# Fitting a two-helix minibinder to a DUF2383 protein

The starting design is a 71-residue minibinder whose two helices lie against a helical surface of its target, a DUF2383 domain-containing protein from Bacillaceae.

Target sequence: MENGLEQLEMLLDDTLQIVDHMVVDREYEDMLTSVKNGLLMQRQSVKEMRNTSREEQQIAANFIDENLNKLNEIVQKLESILLDDYQSTTEHRIEQYEQLSLENQMEQTETYHDKIDYLSAVKIRENINRMTEVMLQIRS

Starting binder: MSPASRAALRRKFRRILRLINRALERYIEEYEEENEDDDDDDDDDEEQFEENVEVYEDFADGAEEAIDELR

Co-folded model of the target and the binder:
Amino acid sequence: MENGLEQLEMLLDDTLQIVDHMVVDREYEDMLTSVKNGLLMQRQSVKEMRNTSREEQQIAANFIDENLNKLNEIVQKLESILLDDYQSTTEHRIEQYEQLSLENQMEQTETYHDKIDYLSAVKIRENINRMTEVMLQIRS
Amino acid sequence: MSPASRAALRRKFRRILRLINRALERYIEEYEEENEDDDDDDDDDEEQFEENVEVYEDFADGAEEAIDELR
């Protein structure tokens, strides 16, 4: 139990760092803020529960599981939105890239933020799934 | 579990509940500031705002249930 809560805290810290580096369009900033605040609240909950008895940790596990499920729903929606944006923008970039001169094509070496944002959302979802797996082990 | 341990854990969940409520209040204030001068809200934007508020409310409900279980 104690080791599992440490794993959760590490996963939450890693996930919050991913969120802090994301730069999304203004229309998605509110959703990202909800994810960040949910992760911060969950991290505080894990910190408060680390020095509790195993009986007390069952109540904490229920609270943590319910919050992880809600975060998972929000992140899945965010991931889907960012995937659609990434696919649409990539199609336009390919069309514009093919119309550029060779010199300008070679200047297009930048990493695209919409790709980074989408891949970040995927990583956040994967981390939440890992947290859920840790919770299953704590409960067994 | 001892009565002292139950009381200490209830205090921790009450602290979490206060943090959730403060985060919700800030979110509502920031949303209203960004949309104060815009009467032309999209139905999808209002629905997303309500979903975001529900996230905070669900967290708060969970903390309240934990407090009730510890009485």
């Amino acid at each position: 139990m104690e080791n599992g809560l440490e794993q959760l805290e590490m996963l939450l810290d890693d996930t919050l760092q991913i969120v802090d580096h994301m730069v999304v369009d203004r229309e998605y900033e509110d959703m990202l803020t909800s994810v960040k605040n949910g992760l911060l609240m969950q991290r505080q909950s894990v910190k408060e529960m680390r020095n509790t008895s195993r009986e007390e940790q069952q109540i904490a596990a229920n609270f943590i599981d319910e919050n992880l499920n809600k975060l998972n729903e929000i992140v899945q929606k965010l991931e889907s939105i960012l995937l659609d944006d990434y696919q649409s923008t990539t199609e336009h970039r390919i069309e514009q890239y093919e119309q550029l001169s060779l010199e300008n094509q070679m200047e297009q070496t930048e990493t695209y933020h919409d790709k980074i944002d989408y891949l970040s959302a995927v990583k956040i979802r994967e981390n939440i799934n890992r947290m859920t797996e840790v919770m299953l082990q704590i409960r067994s | 579990m001892s009565p002292a341990s139950r009381a200490a854990l209830r205090r921790k969940f009450r602290r979490i509940l206060r943090l959730i409520n403060r985060a919700l209040e800030r979110y509502i204030e920031e949303y209203e500031e960004e949309n104060e001068d815009d009467d032309d809200d999209d139905d999808d934007d209002e629905e997303q705002f309500e979903e975001n508020v529900e996230v905070y409310e669900d967290f708060a409900d969970g903390a309240e249930e934990a407090i009730d279980e510890l009485r």

On the binder's first helix, Leu9, Phe13, Ile16 and Ile20 cover a strip that includes the target's Met41, Met49 and Phe63. On the second, Tyr56 hydrogen bonds to target Asn37, Phe59 settles between target Met41 and Lys70, and Glu51 forms a salt bridge with target Lys77.

Every structure and outcome here comes from computation, with nothing measured at the bench. Each mutant is built from, and compared with, the best design so far, called the reference.

## The inner face of the second helix

The first mutant, Ala66→Asp, is predicted to impair binding. The binder's alanine only grazes target Ile59, and with aspartate there the binder cannot be placed reliably. A likely reason is that the new negative charge lies beside a hydrophobic side chain and near the target's acidic Glu66. The starting design remains the reference.

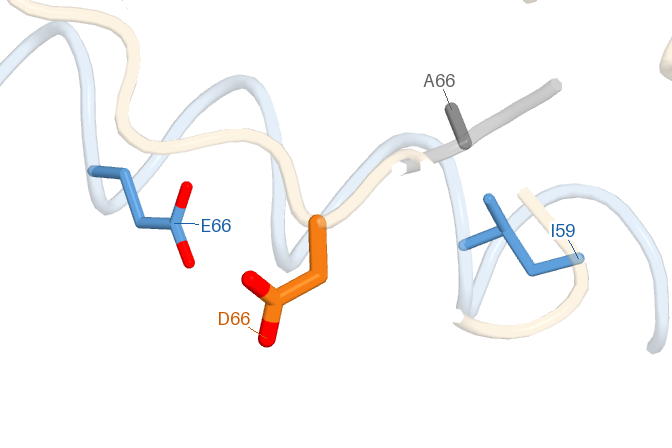
Ala66→Asp laid onto the reference pose near target Ile59 and Glu66, with the old side chain gray, the new one orange and target residues blue. Each close-up shows one of several predicted models, with close polar atoms joined by dashes; the description keeps to bonds found in a majority of the models.

With Ala63→Phe in the binder, predicted affinity decreases sharply. The alanine rests against the target's own Phe63, whereas the mutant has no dependable docked position. Aromatic rings often pair well, but a space that suits a methyl group probably cannot hold a whole ring. Alanine stays.

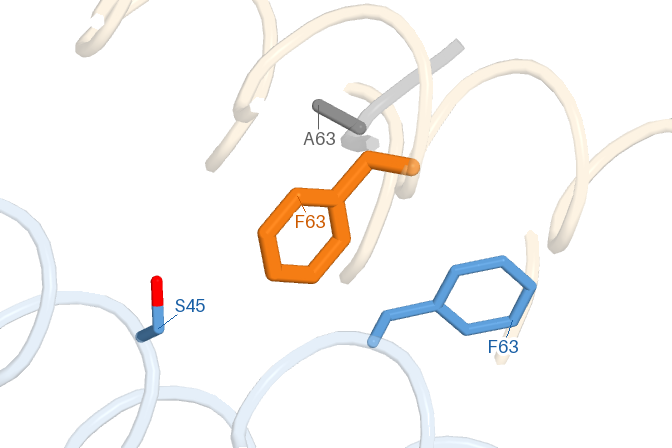
Binder Ala63→Phe, shown with target Ser45 and Phe63.

Phe59→His greatly reduces predicted binding and is discarded. The phenylalanine nestles among target Gly38, Met41, Asn67, Lys70 and Leu71; with histidine, the arrangement of the complex becomes uncertain. The smaller, more polar ring may lose hydrophobic contact while burying nitrogens that need hydrogen-bond partners.

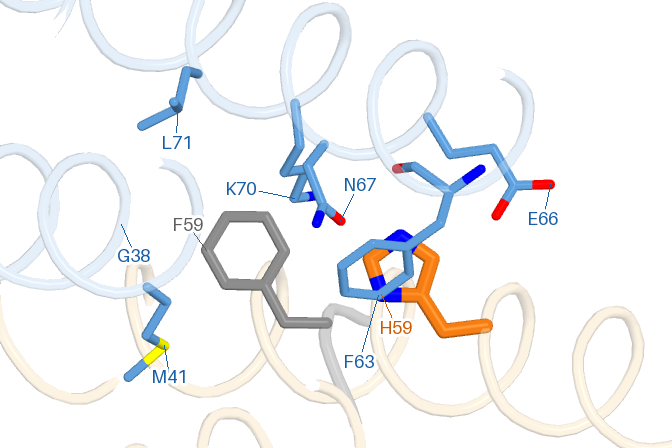
Phe59→His laid onto the reference pose, among target Gly38, Met41, Phe63, Glu66, Asn67, Lys70 and Leu71.

## Along the target helix from Asp30 to Glu48

Ala23→Leu is predicted to boost binding substantially. On the binder's first helix, alanine hardly reaches target Met41, while leucine packs against both Met41 and Asn37. The longer hydrophobic side chain appears to fill unused space, outweighing a lost contact between binder Phe59 and target Leu71. This mutant becomes the reference.

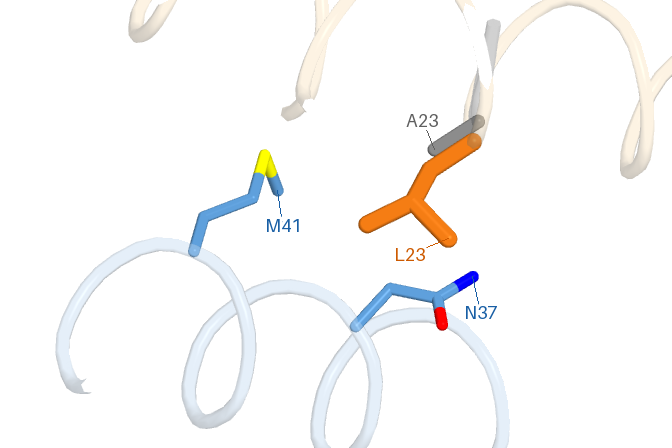
Ala23→Leu beside target Asn37 and Met41.

The next mutant combines Tyr27→Phe, Tyr31→Phe and Val55→Phe, and predicted affinity falls steeply. In the reference, binder Tyr27 lies against target Asp30, Tyr31 brushes the same residue, and Val55 meets target Ile74. The mutant yields no trustworthy pose. Removing the tyrosine hydroxyls near an acidic residue could be costly, but this result cannot separate the three replacements, and the set is dropped.

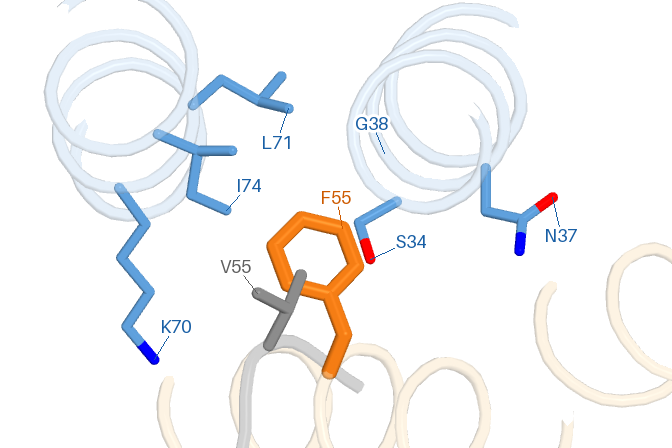
Val55→Phe, with target Ser34, Asn37, Gly38, Lys70, Leu71 and Ile74.

With Leu19→Tyr, predicted binding is improved. Leucine contacts only target Gln44, whereas tyrosine also spreads over Leu40 and Met41, and binder Lys12 picks up target Met49. A broad ring with a polar tip plausibly suits this mix of hydrophobic and polar surface. Tyr19 joins Leu23 in the reference.

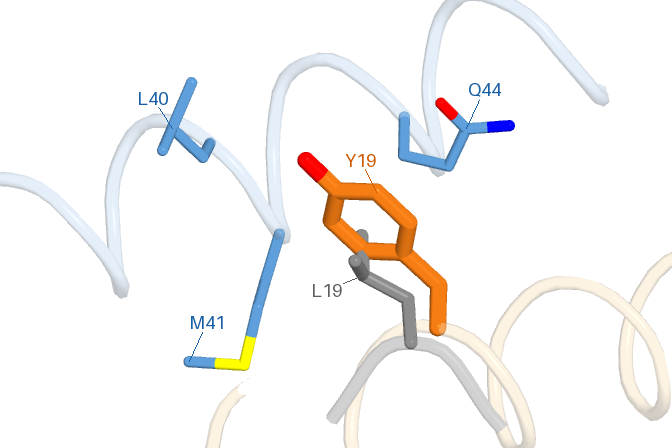
Leu19→Tyr next to target Leu40, Met41 and Gln44.

Together, Leu9→Val, Tyr19→Met and Ile20→Met are predicted to diminish binding severely. The shorter Val9 keeps target Glu56 but lets go of Met49 and Ile59. Binder Met19 loses target Leu40, while Met20 still meets target Met41. New contacts from binder Met1 to target Ile59 and binder Asn52 to target Asp30 do not compensate. Thinner hydrophobic packing is a reasonable explanation, though no single replacement can be blamed. The reference stands.

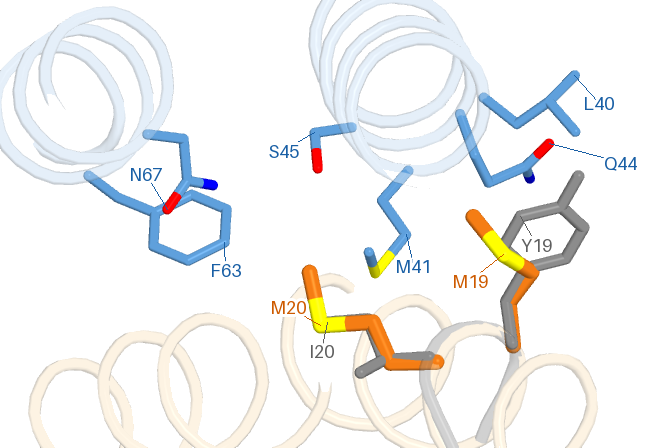
Tyr19→Met and Ile20→Met, with target Leu40, Met41, Gln44, Ser45, Phe63 and Asn67.

Ile16→Asp brings a large decrease in predicted affinity. Isoleucine fits against target Ser45, Glu48 and Phe63, and the aspartate mutant finds no convincing fit. A carboxylate here would probably have to shed water and sit close to the like charge of target Glu48, so isoleucine is the more natural match, and it stays.

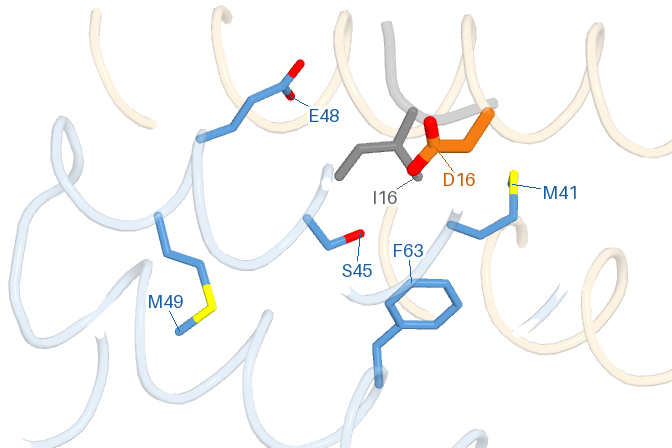
Ile16→Asp among target Met41, Ser45, Glu48, Met49 and Phe63.

## The ends of the interface and the middle of the first helix

After Glu51→Asn, predicted binding is essentially unchanged. The salt bridge to target Lys77 disappears, and asparagine finds no lasting partner. At the far end, binder Ser2 and Ser5 gain hydrogen bonds to target Glu55, and binder Met1 shifts from target Glu56 to Ile59. Binder Lys12 and Tyr19 lose target Thr52 and Leu40, respectively. The salt bridge may be worth little, as is common for exposed ones, or these shifts may offset its loss. The reference keeps Glu51.

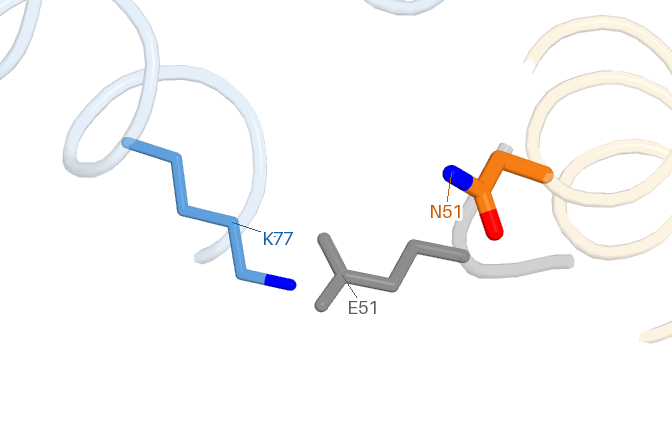
Glu51→Asn and target Lys77.

A mutant carrying Met1→Leu, Tyr19→Leu and Gln48→Met shows reduced predicted binding and is set aside. Leu1 keeps target Glu55 and trades Glu56 for Ile59. Binder residue 48, which skimmed target Met31 and Lys77, now skims only Met31, and binder Tyr27 gains target Asp30. Leu19 retreats to target Gln44 alone. Because that undoes an earlier gain, it is the likeliest cause, although it is not isolated here.

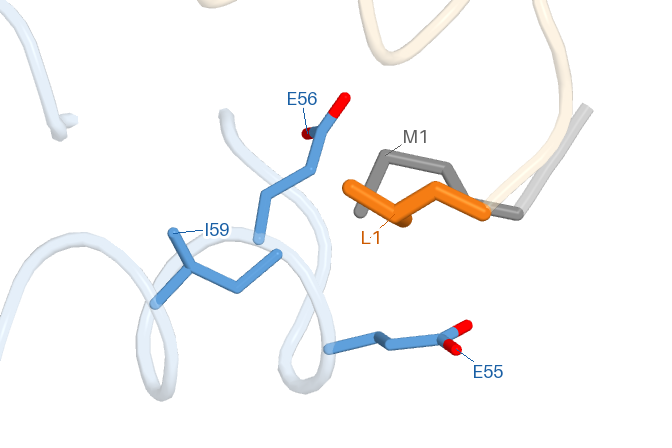
Met1→Leu near target Glu55, Glu56 and Ile59.

Ile16→Glu is predicted to impair binding heavily. Isoleucine's packing against target Ser45, Glu48 and Phe63 again gives way to an unreliable pose, and the reference holds. Glutamate reaches farther than aspartate yet fares similarly, suggesting that the trouble is the charge more than the length.

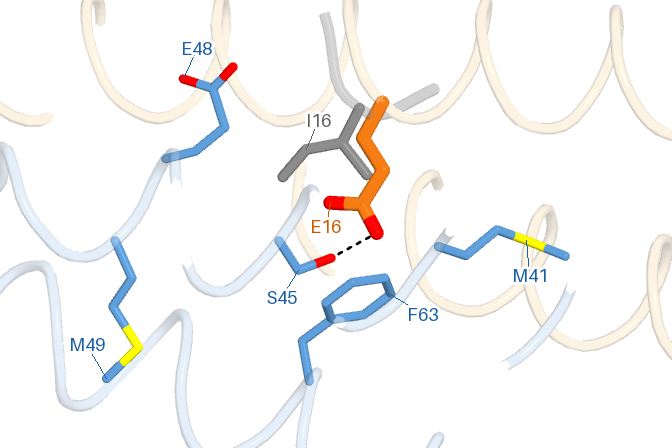
Ile16→Glu among target Met41, Ser45, Glu48, Met49 and Phe63.

For Tyr19→Thr, predicted affinity decreases. Threonine retains target Gln44 but does not reach Leu40 or Met41. Both side chains carry a hydroxyl, so tyrosine's advantage seems to lie in the span of its ring. Tyrosine is retained.

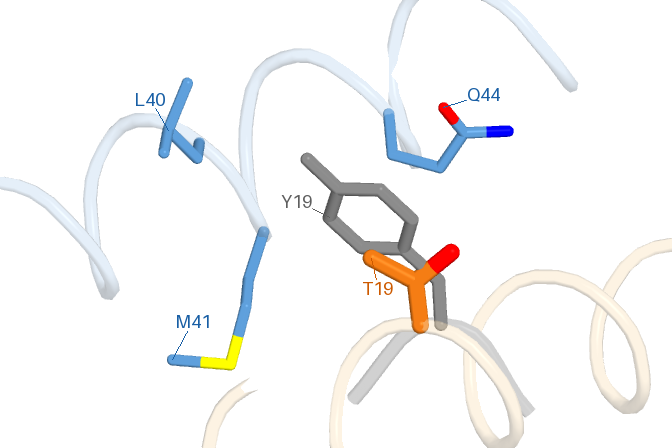
Tyr19→Thr next to target Leu40, Met41 and Gln44.

Met1→Leu, Ile20→Thr and Glu51→Ala together leave predicted binding about level. Leu1 again swaps target Glu56 for Ile59, Thr20 maintains contact with target Met41, and Ala51 gives up the bridge to target Lys77. Binder Phe13, Tyr27 and Tyr56 gain contact with target Ala60, Asp30 and Ser34, respectively, while binder Asn52 loses its hydrogen bond to that serine. The three positions look tolerant, though opposing effects could cancel. None of these replacements is carried forward.

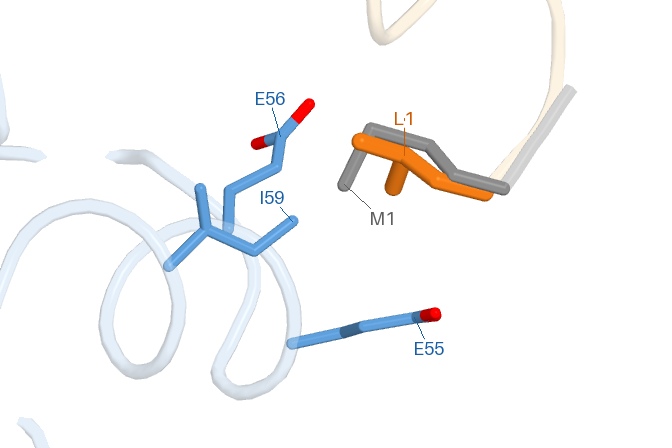
Met1→Leu in this mutant, with target Glu55, Glu56 and Ile59.

## Both helices and the surface between Ser34 and Ile74 of the target

With Asn35→His, Val55→Phe and Gly62→Asn, predicted affinity increases, and all three enter the reference. Where valine met only target Ile74, Phe55 also reaches Ser34, Gly38, Lys70 and Leu71, spanning two target helices. Glycine scarcely touched target Phe63, but Asn62 packs against it and Glu66 and hydrogen bonds to target Asn67. His35 makes a glancing contact with target Asp30, where asparagine had no steady partner.

Elsewhere, binder Tyr27 gains target Asp30, binder Gln48 hydrogen bonds to target Lys77, and binder Tyr56 takes over from Asn52 in bonding to target Ser34. Fuller packing and new hydrogen bonds could both contribute, so the credit belongs to the set. Phe55 also appeared in the mutant that lost Tyr27 and Tyr31, which hints that those replacements, or the different background, caused the earlier drop.

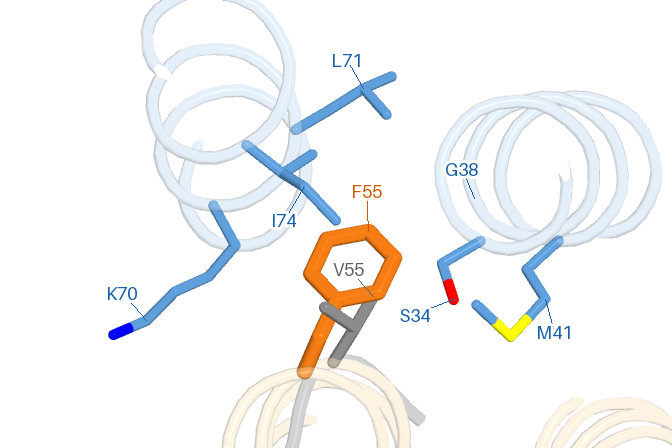
Val55→Phe, with target Ser34, Gly38, Met41, Lys70, Leu71 and Ile74.

Combining Ile16→Leu, Tyr19→Leu and Leu23→Ala strongly reduces predicted binding. Leu16 keeps isoleucine's partners and adds target Gln44, but Leu19 loses target Leu40, and Ala23 leaves target Asn37 and only just reaches Met41. Binder Phe59 gains target Gly38, Lys70 and Leu71 without rescuing the result. Reversing two earlier gains probably explains much of the loss, leaving the effect of Leu16 unknown. The reference is kept.

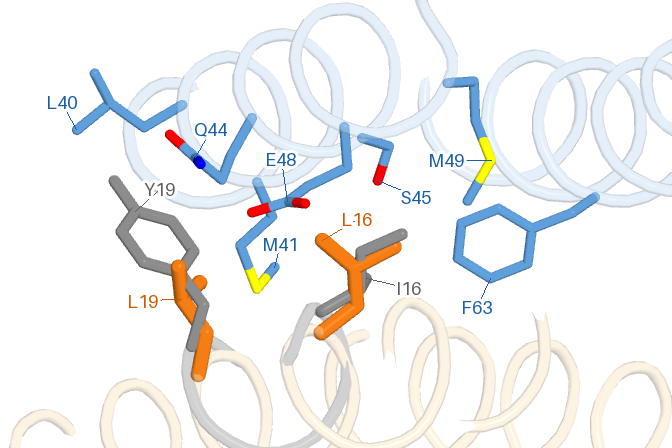
Ile16→Leu and Tyr19→Leu, with target Leu40, Met41, Gln44, Ser45, Glu48, Met49 and Phe63.

Asp68→Glu makes no appreciable difference to predicted affinity and is not adopted. Neither side chain has a stable contact with the target, and the charge is the same. A backbone hydrogen bond from binder Met1 to target Glu55 is lost at no evident cost.

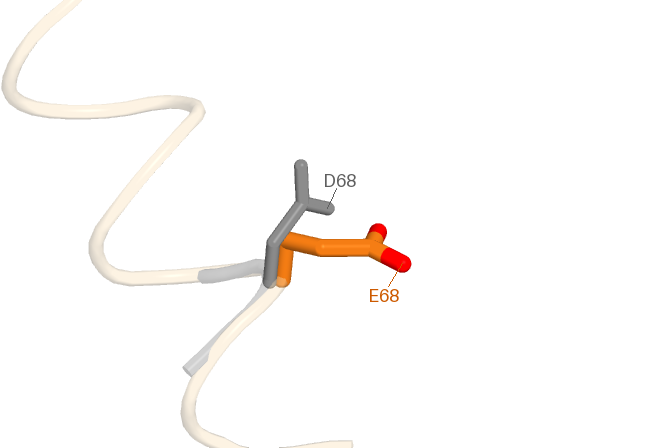
Asp68→Glu, with no target residue close enough to be drawn.

## What this target wants from a binder

The best design carries Leu19→Tyr, Ala23→Leu, Asn35→His, Val55→Phe and Gly62→Asn. Its predicted binding is greatly improved over the start, and its interface is modelled with confidence.

Final binder: MSPASRAALRRKFRRILRYINRLLERYIEEYEEEHEDDDDDDDDDEEQFEENVEFYEDFADNAEEAIDELR

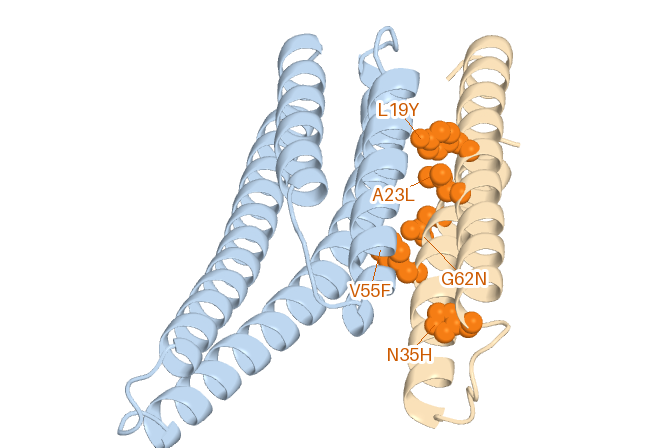
The whole final complex, with the target pale blue, the binder pale orange and side chains that differ from the start as orange spheres.

The predictions favor a continuous hydrophobic face on the binder's first helix: Leu9 and Phe13 over target Met49 and Ile59, Ile16 against target Phe63, and a broad tyrosine at 19 and a leucine at 23 around target Met41. On the second helix, they favor phenylalanine at 59 and small alanines at 63 and 66. Phe55 and the hydrogen-bonding Asn62 are favored as a set with His35. Binder Tyr56 supplies both packing and hydrogen bonds, though no mutant tests it.

They disfavor acidic side chains at binder positions 16 and 66, a bulky ring at 63, histidine at 59, and smaller residues at 19 or 23. More tentatively, they support keeping the tyrosines at 27 and 31. Binder positions 51 and 68, and perhaps 1, appear to leave room for variation.